The target is a DUF2007 domain-containing protein from Flavobacteriaceae.

Target sequence: MTVPNRHIKLYTGSFIEIQRLQLDLNDAEIPFFIKNNNESAKLAGFGSLSDSVELHIFAADLERATNILNALKSELNS

Starting nanobody, numbered sequentially along the chain: QVQLVESGGGLVQAGGSLRLSCAASGRTFSIKAMGWFRQAPGKEREIVGAIHLKGGYTYYADSVRGRVTISRDYAQNTVYLQMNSLKPEDTAVYYCAASLTNSMGSGNFEEYYRYWGQGTQVTVSS

Predicted starting complex, target first:
Amino acid sequence: MTVPNRHIKLYTGSFIEIQRLQLDLNDAEIPFFIKNNNESAKLAGFGSLSDSVELHIFAADLERATNILNALKSELNS
Amino acid sequence: QVQLVESGGGLVQAGGSLRLSCAASGRTFSIKAMGWFRQAPGKEREIVGAIHLKGGYTYYADSVRGRVTISRDYAQNTVYLQMNSLKPEDTAVYYCAASLTNSMGSGNFEEYYRYWGQGTQVTVSS
Repeated sequence: MTVPNRHIKLYTGSFIEIQRLQLDLNDAEIPFFIKNNNESAKLAGFGSLSDSVELHIFAADLERATNILNALKSELNS
Repeated sequence: QVQLVESGGGLVQAGGSLRLSCAASGRTFSIKAMGWFRQAPGKEREIVGAIHLKGGYTYYADSVRGRVTISRDYAQNTVYLQMNSLKPEDTAVYYCAASLTNSMGSGNFEEYYRYWGQGTQVTVSS
């Protein structure tokens, strides 16, 4: 039986946070999906809000992706 | 430069099966993910599924989950879309697409796929 291949949410954040996160995940060769809860992010993106963009990964990558996320959060807070 | 060529489309009875192929050529080492998309007349193009080439992870849209499988022939730079239990609503032009990043997609999946094939017609008759 094929293992379920659905993705899980790693982080919800601003466009800027998600842009940085996807660059770090890309460098680590971790596949990801971007879900903009505001489908009209292009239409209403400027008022959509502080933390509306979701980044999802496959569960198998959760530990590695979480380490990357935590490192990024530390960098942005310093 | 990457070129993608789809093949395997055609006419098939409802309940039948069809396997589409997508052959990649050119700078194929730069491809990180490949996706299958389809567009029915009068509708927006939608993702069918995608595969992360290094990791082998696959994703399938809910509308086709359980009926399609994406696989890769590593030696041939070819990905396949196996479609089973086909329905008339699966009638569409099917496109292969390639991403040079490890993004598998988003709400606007097309944004992440840089190269596209010309498409192959699949028609499912009742």

All structures and changes in binding described here are computed predictions, not measurements.

Step 1. What happens when the starting nanobody, the first template, takes Y57L in CDR2 and G105D in CDR3?

Result: The design ranks about the same, and the template is unchanged. Neither version is placed reliably on the target, so no contacts show what the lost ring or the added charge does.

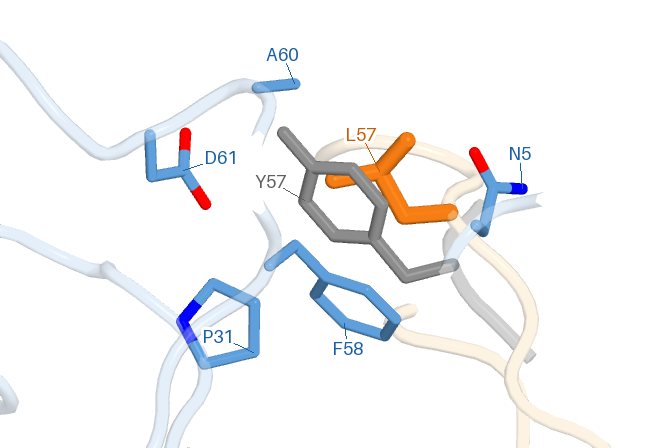
Y57L near target P31, F58 and D61, with the old side chain in gray, the new one in orange and target residues in blue. These views use one predicted model apiece and draw its polar contacts as dashes; the text goes by what most predictions agree on, which may be fewer bonds.

Step 2. What does F109L in CDR3 do?

Result: Predicted affinity is essentially unchanged, and the substitution is dropped. Where binder F109 sits relative to the target is uncertain, and the smaller leucine finds no consistent partner there.

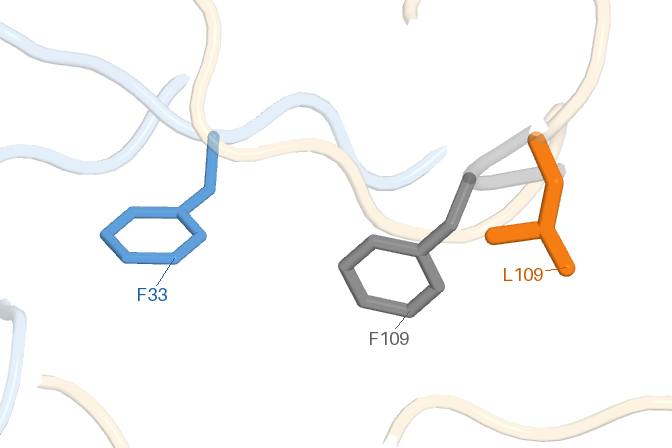
F109L, shown with target F33.

Step 3. How does the nanobody fare with Y59L in CDR2 and N102G in CDR3?

Result: It ranks worse, so the starting sequence stays. The pair removes an aromatic ring and a polar amide, but with no dependable model of either complex, the loss cannot be traced to a contact.

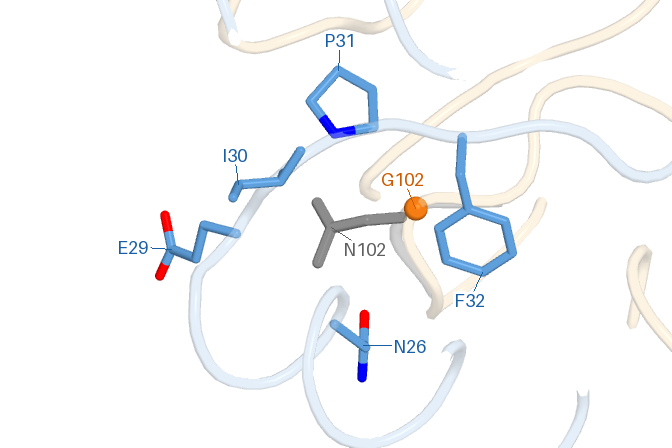
N102G beside target N26, E29 and F32.

Step 4. What about two aspartates in CDR3, N102D and G105D?

Result: The modelled interaction gets weaker, and neither is kept. The loop gains two negative charges, but its placement is too uncertain, before and after, to say whether charge is the cause.

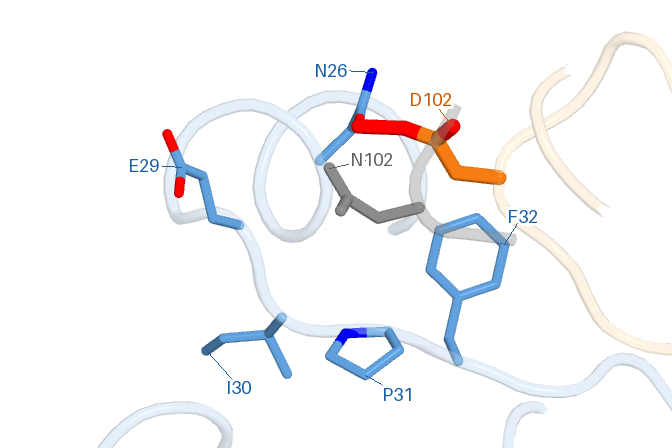
N102D beside target N26, E29 and F32.

Step 5. What is the effect of G107D in CDR3?

Result: Predicted affinity is higher, and this design becomes the template. The nanobody now has a well-defined position on the target, with its D107 hydrogen-bonded to the backbone of target N36. Aspartate offers a hydrogen-bond acceptor that glycine lacks and allows the backbone less freedom, and either property may help settle the loop.

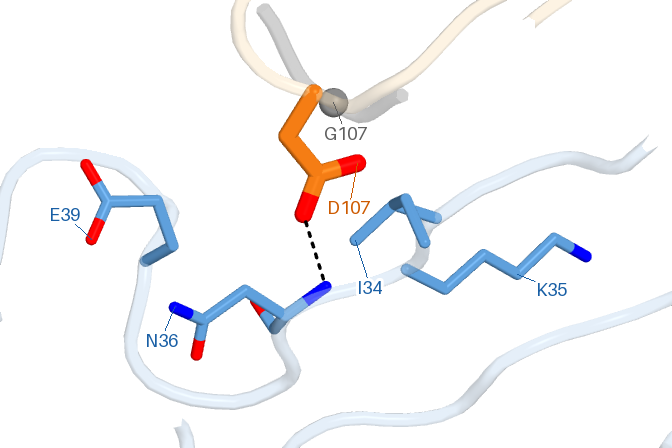
G107D with target I34, K35 and N36.

Step 6. Does Y57M in CDR2 make a difference?

Result: The ranking hardly moves, and the template keeps Y57. The tyrosine lies against target P31, F58, A60 and D61 and hydrogen-bonds to D61, whereas methionine touches only F58. This suggests that the tyrosine's extra contacts add little overall.

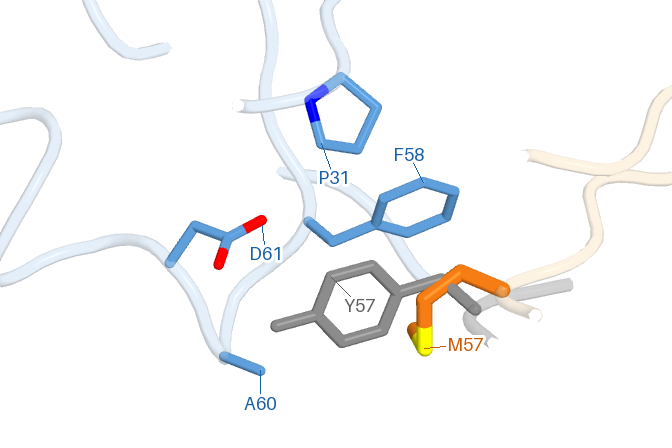
Y57M with target P31, F58, A60 and D61.

Step 7. What follows from K32I in CDR1 together with Y57I?

Result: Predicted affinity is lower, and both are discarded. In the template, binder K32 forms a salt bridge with target E29, and binder Y57 hydrogen-bonds to target D61. An isoleucine side chain can do neither, and the nanobody's placement becomes uncertain. Since Y57M gives up its hydrogen bond at little cost, the lost salt bridge is a plausible cause, although a branched residue at binder position 57 could also fit poorly.

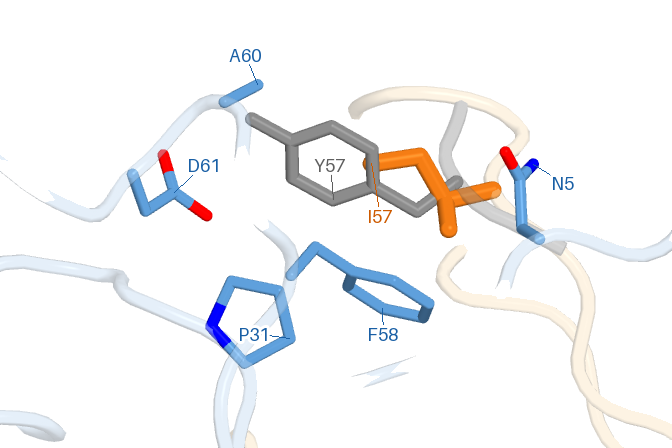
Y57I near target P31, F58 and D61.

Step 8. How do S106I and D107Y in CDR3 compare with the template?

Result: They rank about level with it and are not carried forward. Binder S106 rests against target I34, while isoleucine there meets target F33. Binder Y107 lies along target I34 and K35 in place of the aspartate's bond to N36. Elsewhere, binder G105 loses its backbone bond to target I34, and binder Y112 trades its hydrogen bond to target Q22 for contact with I34. New packing appears to offset the lost hydrogen bonds.

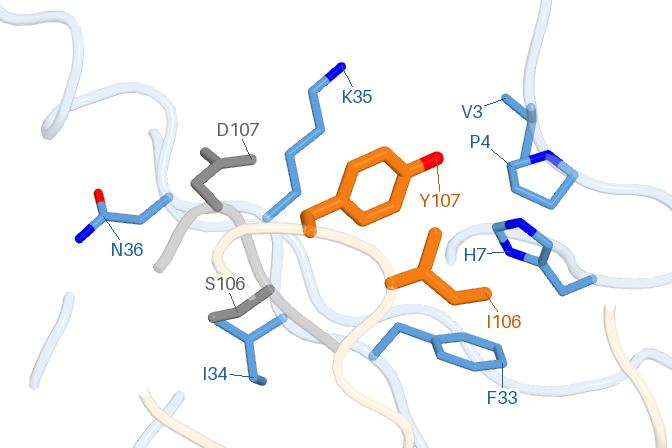
S106I and D107Y with target F33, I34, K35 and N36.

Step 9. What if H52L in CDR2 is paired with Y112H in CDR3?

Result: The pair ranks worse, leaving the template as it is. Binder H52 normally touches target P31, and binder Y112 hydrogen-bonds to Q22 on a target helix. The shorter histidine may not reach Q22, but the variant has no reliable bound structure, and either substitution could be responsible.

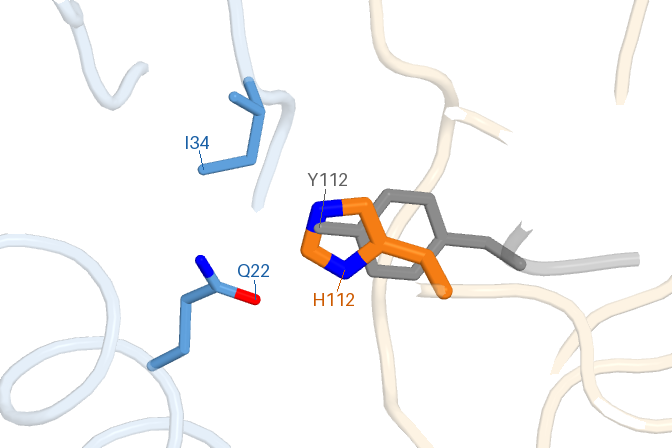
Y112H with target Q22 and I34.

Step 10. Where do Y57R and G105Y take the design?

Result: The modelled interaction gets much stronger, and both enter the template. Binder R57 still lies against target F58 and replaces the tyrosine's hydrogen bond to target D61 with a salt bridge. Arginine seems suited to this spot, with a long stem for the aromatic ring and a positive tip for the acid. Binder Y105 keeps the backbone bond that glycine makes with target I34, and binder N102 gains contact with target F32. The salt bridge is an attractive explanation, though this step does not separate the two substitutions.

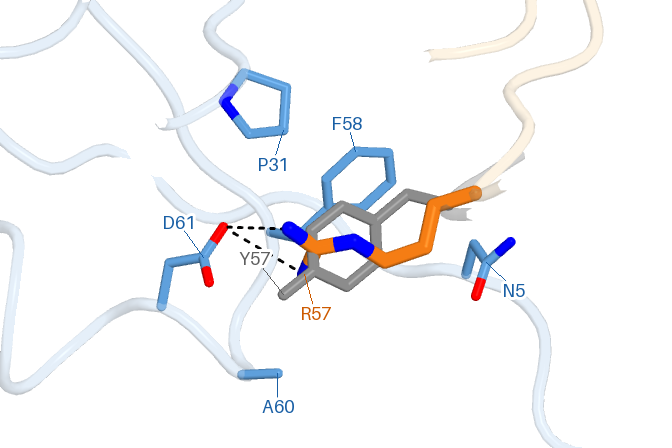
Y57R near target P31, F58 and D61.

Step 11. How does the template respond to M104F in CDR3?

Result: Predicted affinity is far lower, so methionine stays. Binder M104 nestles among target P31, F33 and F58 while its backbone bonds to that of target F32. With phenylalanine, the nanobody no longer settles into a clear position. The likely reason is that a broad, rigid ring cannot fit where the flexible methionine does.

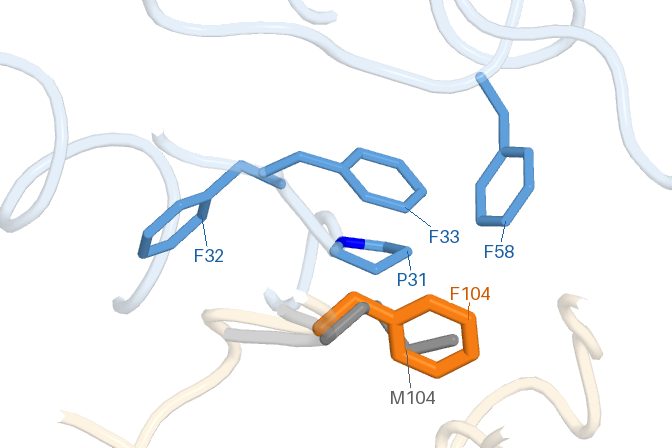
M104F among target P31, F32, F33 and F58.

Step 12. And if N102R accompanies M104F?

Result: This design ranks far worse than the template and is set aside. Binder N102 makes several hydrogen bonds with target N26, touches target E29 and F32, and pairs with the F32 backbone. None of this can be followed in the poorly defined new complex. M104F alone causes a large drop, so arginine's share is unknown.

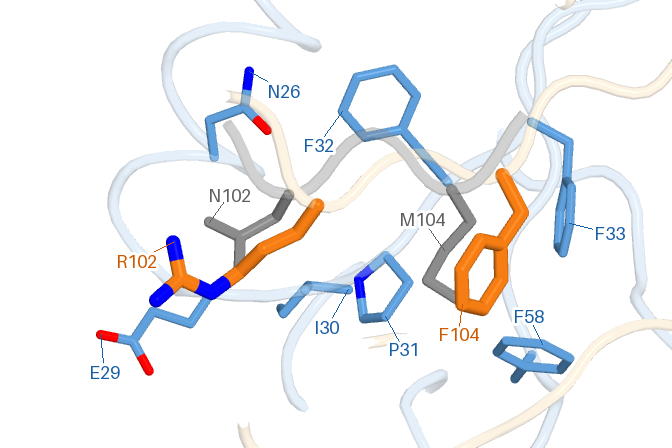
N102R and M104F with target N26, E29, F32, F33 and F58.

Step 13. What comes of combining T101S and N102R in CDR3?

Result: The modelled interaction gets much weaker, and neither is retained. Binder T101 only grazes target N26, while binder N102 is closely hydrogen-bonded to it. The variant cannot be placed with confidence. Because T101S removes just a methyl group, crowding by the long arginine seems the likelier cause, but it is not tested alone.

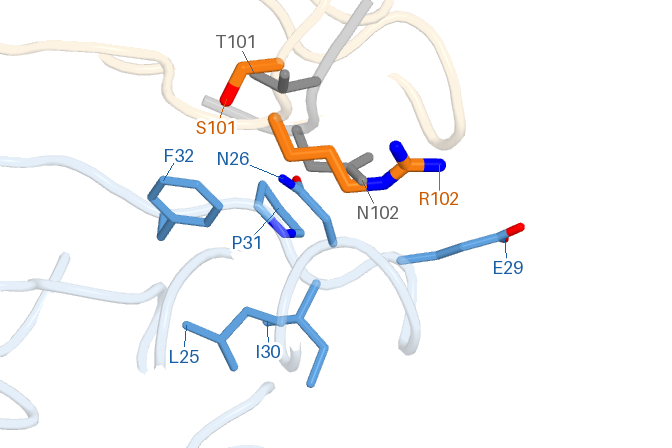
T101S and N102R with target N26, E29 and F32.

Step 14. What do R57P and Y112M do together?

Result: The design ranks worse, and the template stands. Proline still touches target F58 but cannot form the salt bridge to D61. Methionine loses the tyrosine's hydrogen bond and packing with target Q22 and finds no lasting replacement. Binder D107 also loses its bonds to the backbone of target I34 and N36. Any of these losses could contribute.

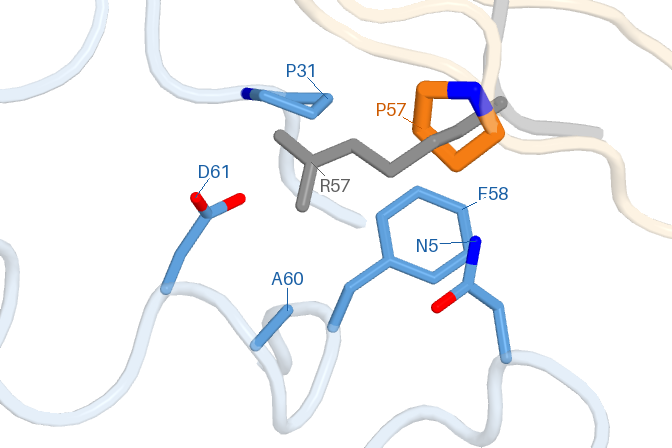
R57P near target P31, F58 and D61.

Step 15. How does the combination of M104L and D107T rank?

Result: It comes out about even with the template and is not adopted. Leucine preserves the backbone bond to target F32 and the packing against F33 and F58, losing only P31. Threonine, like aspartate, bonds to the backbone of target I34 and N36, though contact with K35 goes. Binder position 104 apparently accepts another aliphatic side chain, and 107 seems not to need a charge.

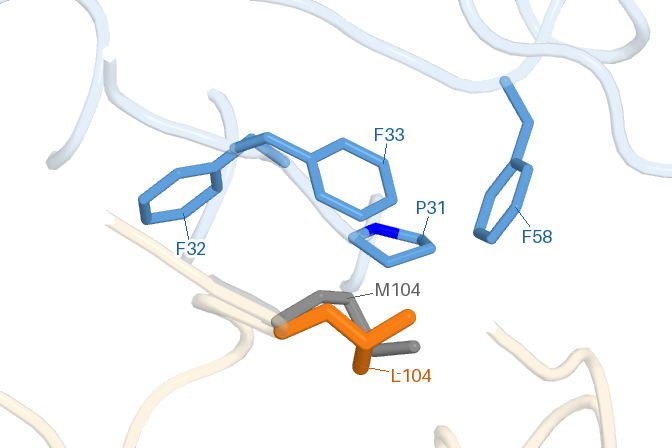
M104L among target P31, F32, F33 and F58.

Step 16. What happens when M104L comes with R57F instead?

Result: Predicted affinity is much lower, and the pair is dropped. Binder L104 makes the same contacts as in step 15, while binder F57 keeps contact with target F58 but has no charge to pair with target D61. Leucine's tolerance in the previous combination points to the lost salt bridge as the probable main cost.

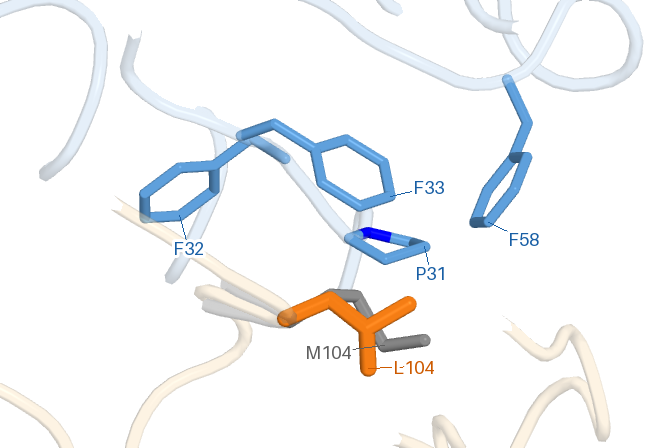
M104L, shown with target P31, F32, F33 and F58.

Step 17. What is the effect of N102G and S103I in CDR3?

Result: The design ranks better and becomes the template. Glycine gives up the asparagine's side-chain contacts but keeps hydrogen bonds from its backbone to target N26 and F32. Where binder S103 touches only target F32, isoleucine reaches F32, F33 and I34, a hydrophobic stretch that suits it.

The surrounding contacts shift too. Binder K32 now touches target N26, binder H52 meets target E29, and binder S106 bonds to the backbone of target I34. Three contacts disappear: the salt bridge from binder K54 to target E29, the packing of binder Y59 against target H7, and the bond from binder D107 to target N36. Isoleucine's wider reach may drive the gain, perhaps with glycine making room, but neither is tested alone. N102G also belongs to the lower-ranking pair in step 3, so it may not help by itself.

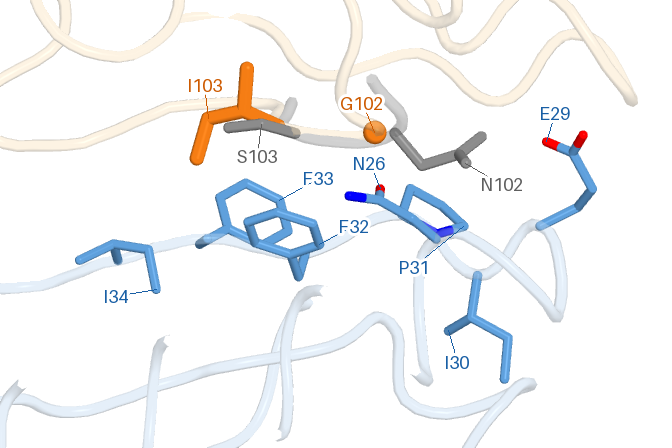
N102G and S103I with target N26, F32, F33 and I34.

The best design overall carries Y57R, N102G, S103I, G105Y and G107D. It ranks far better than the starting nanobody, and its interface is predicted with confidence.

Final sequence: QVQLVESGGGLVQAGGSLRLSCAASGRTFSIKAMGWFRQAPGKEREIVGAIHLKGGRTYYADSVRGRVTISRDYAQNTVYLQMNSLKPEDTAVYYCAASLTGIMYSDNFEEYYRYWGQGTQVTVSS

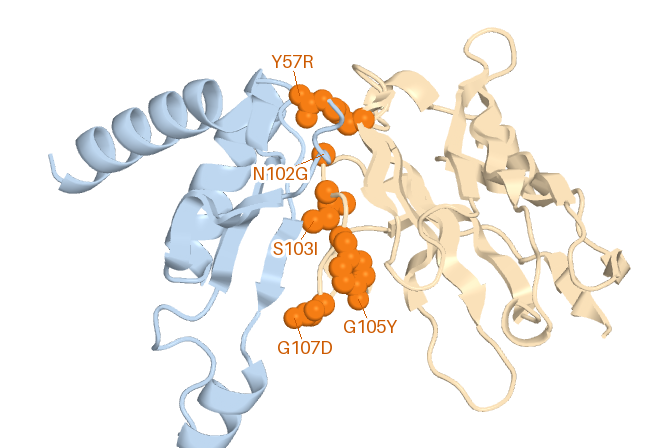
The whole final complex, with the target in pale blue, the binder in pale orange and the side chains that differ from the start as orange spheres.

What does this target want from a binder?

The predictions favor a CDR3 that runs along target F32 to I34, held by backbone hydrogen bonds from binder positions 102, 104 and 105. Aliphatic side chains accompany this pairing: isoleucine at 103, alongside glycine at 102, and methionine or probably leucine at 104, against target F33 and F58. At binder position 107, aspartate is favored over glycine, although neither its charge nor its bond to target N36 appears essential.

Around this core, the models favor positive side chains facing the target's acids, especially binder R57 at target D61, and probably binder K32 at target E29. They also retain binder Y112 as a hydrogen-bonding partner for target Q22.

The clearest thing to avoid is phenylalanine at binder position 104. On the less direct evidence of paired substitutions, the predictions also disfavor arginine at 102, an uncharged replacement for R57, and the loss of the binder's K32 or Y112.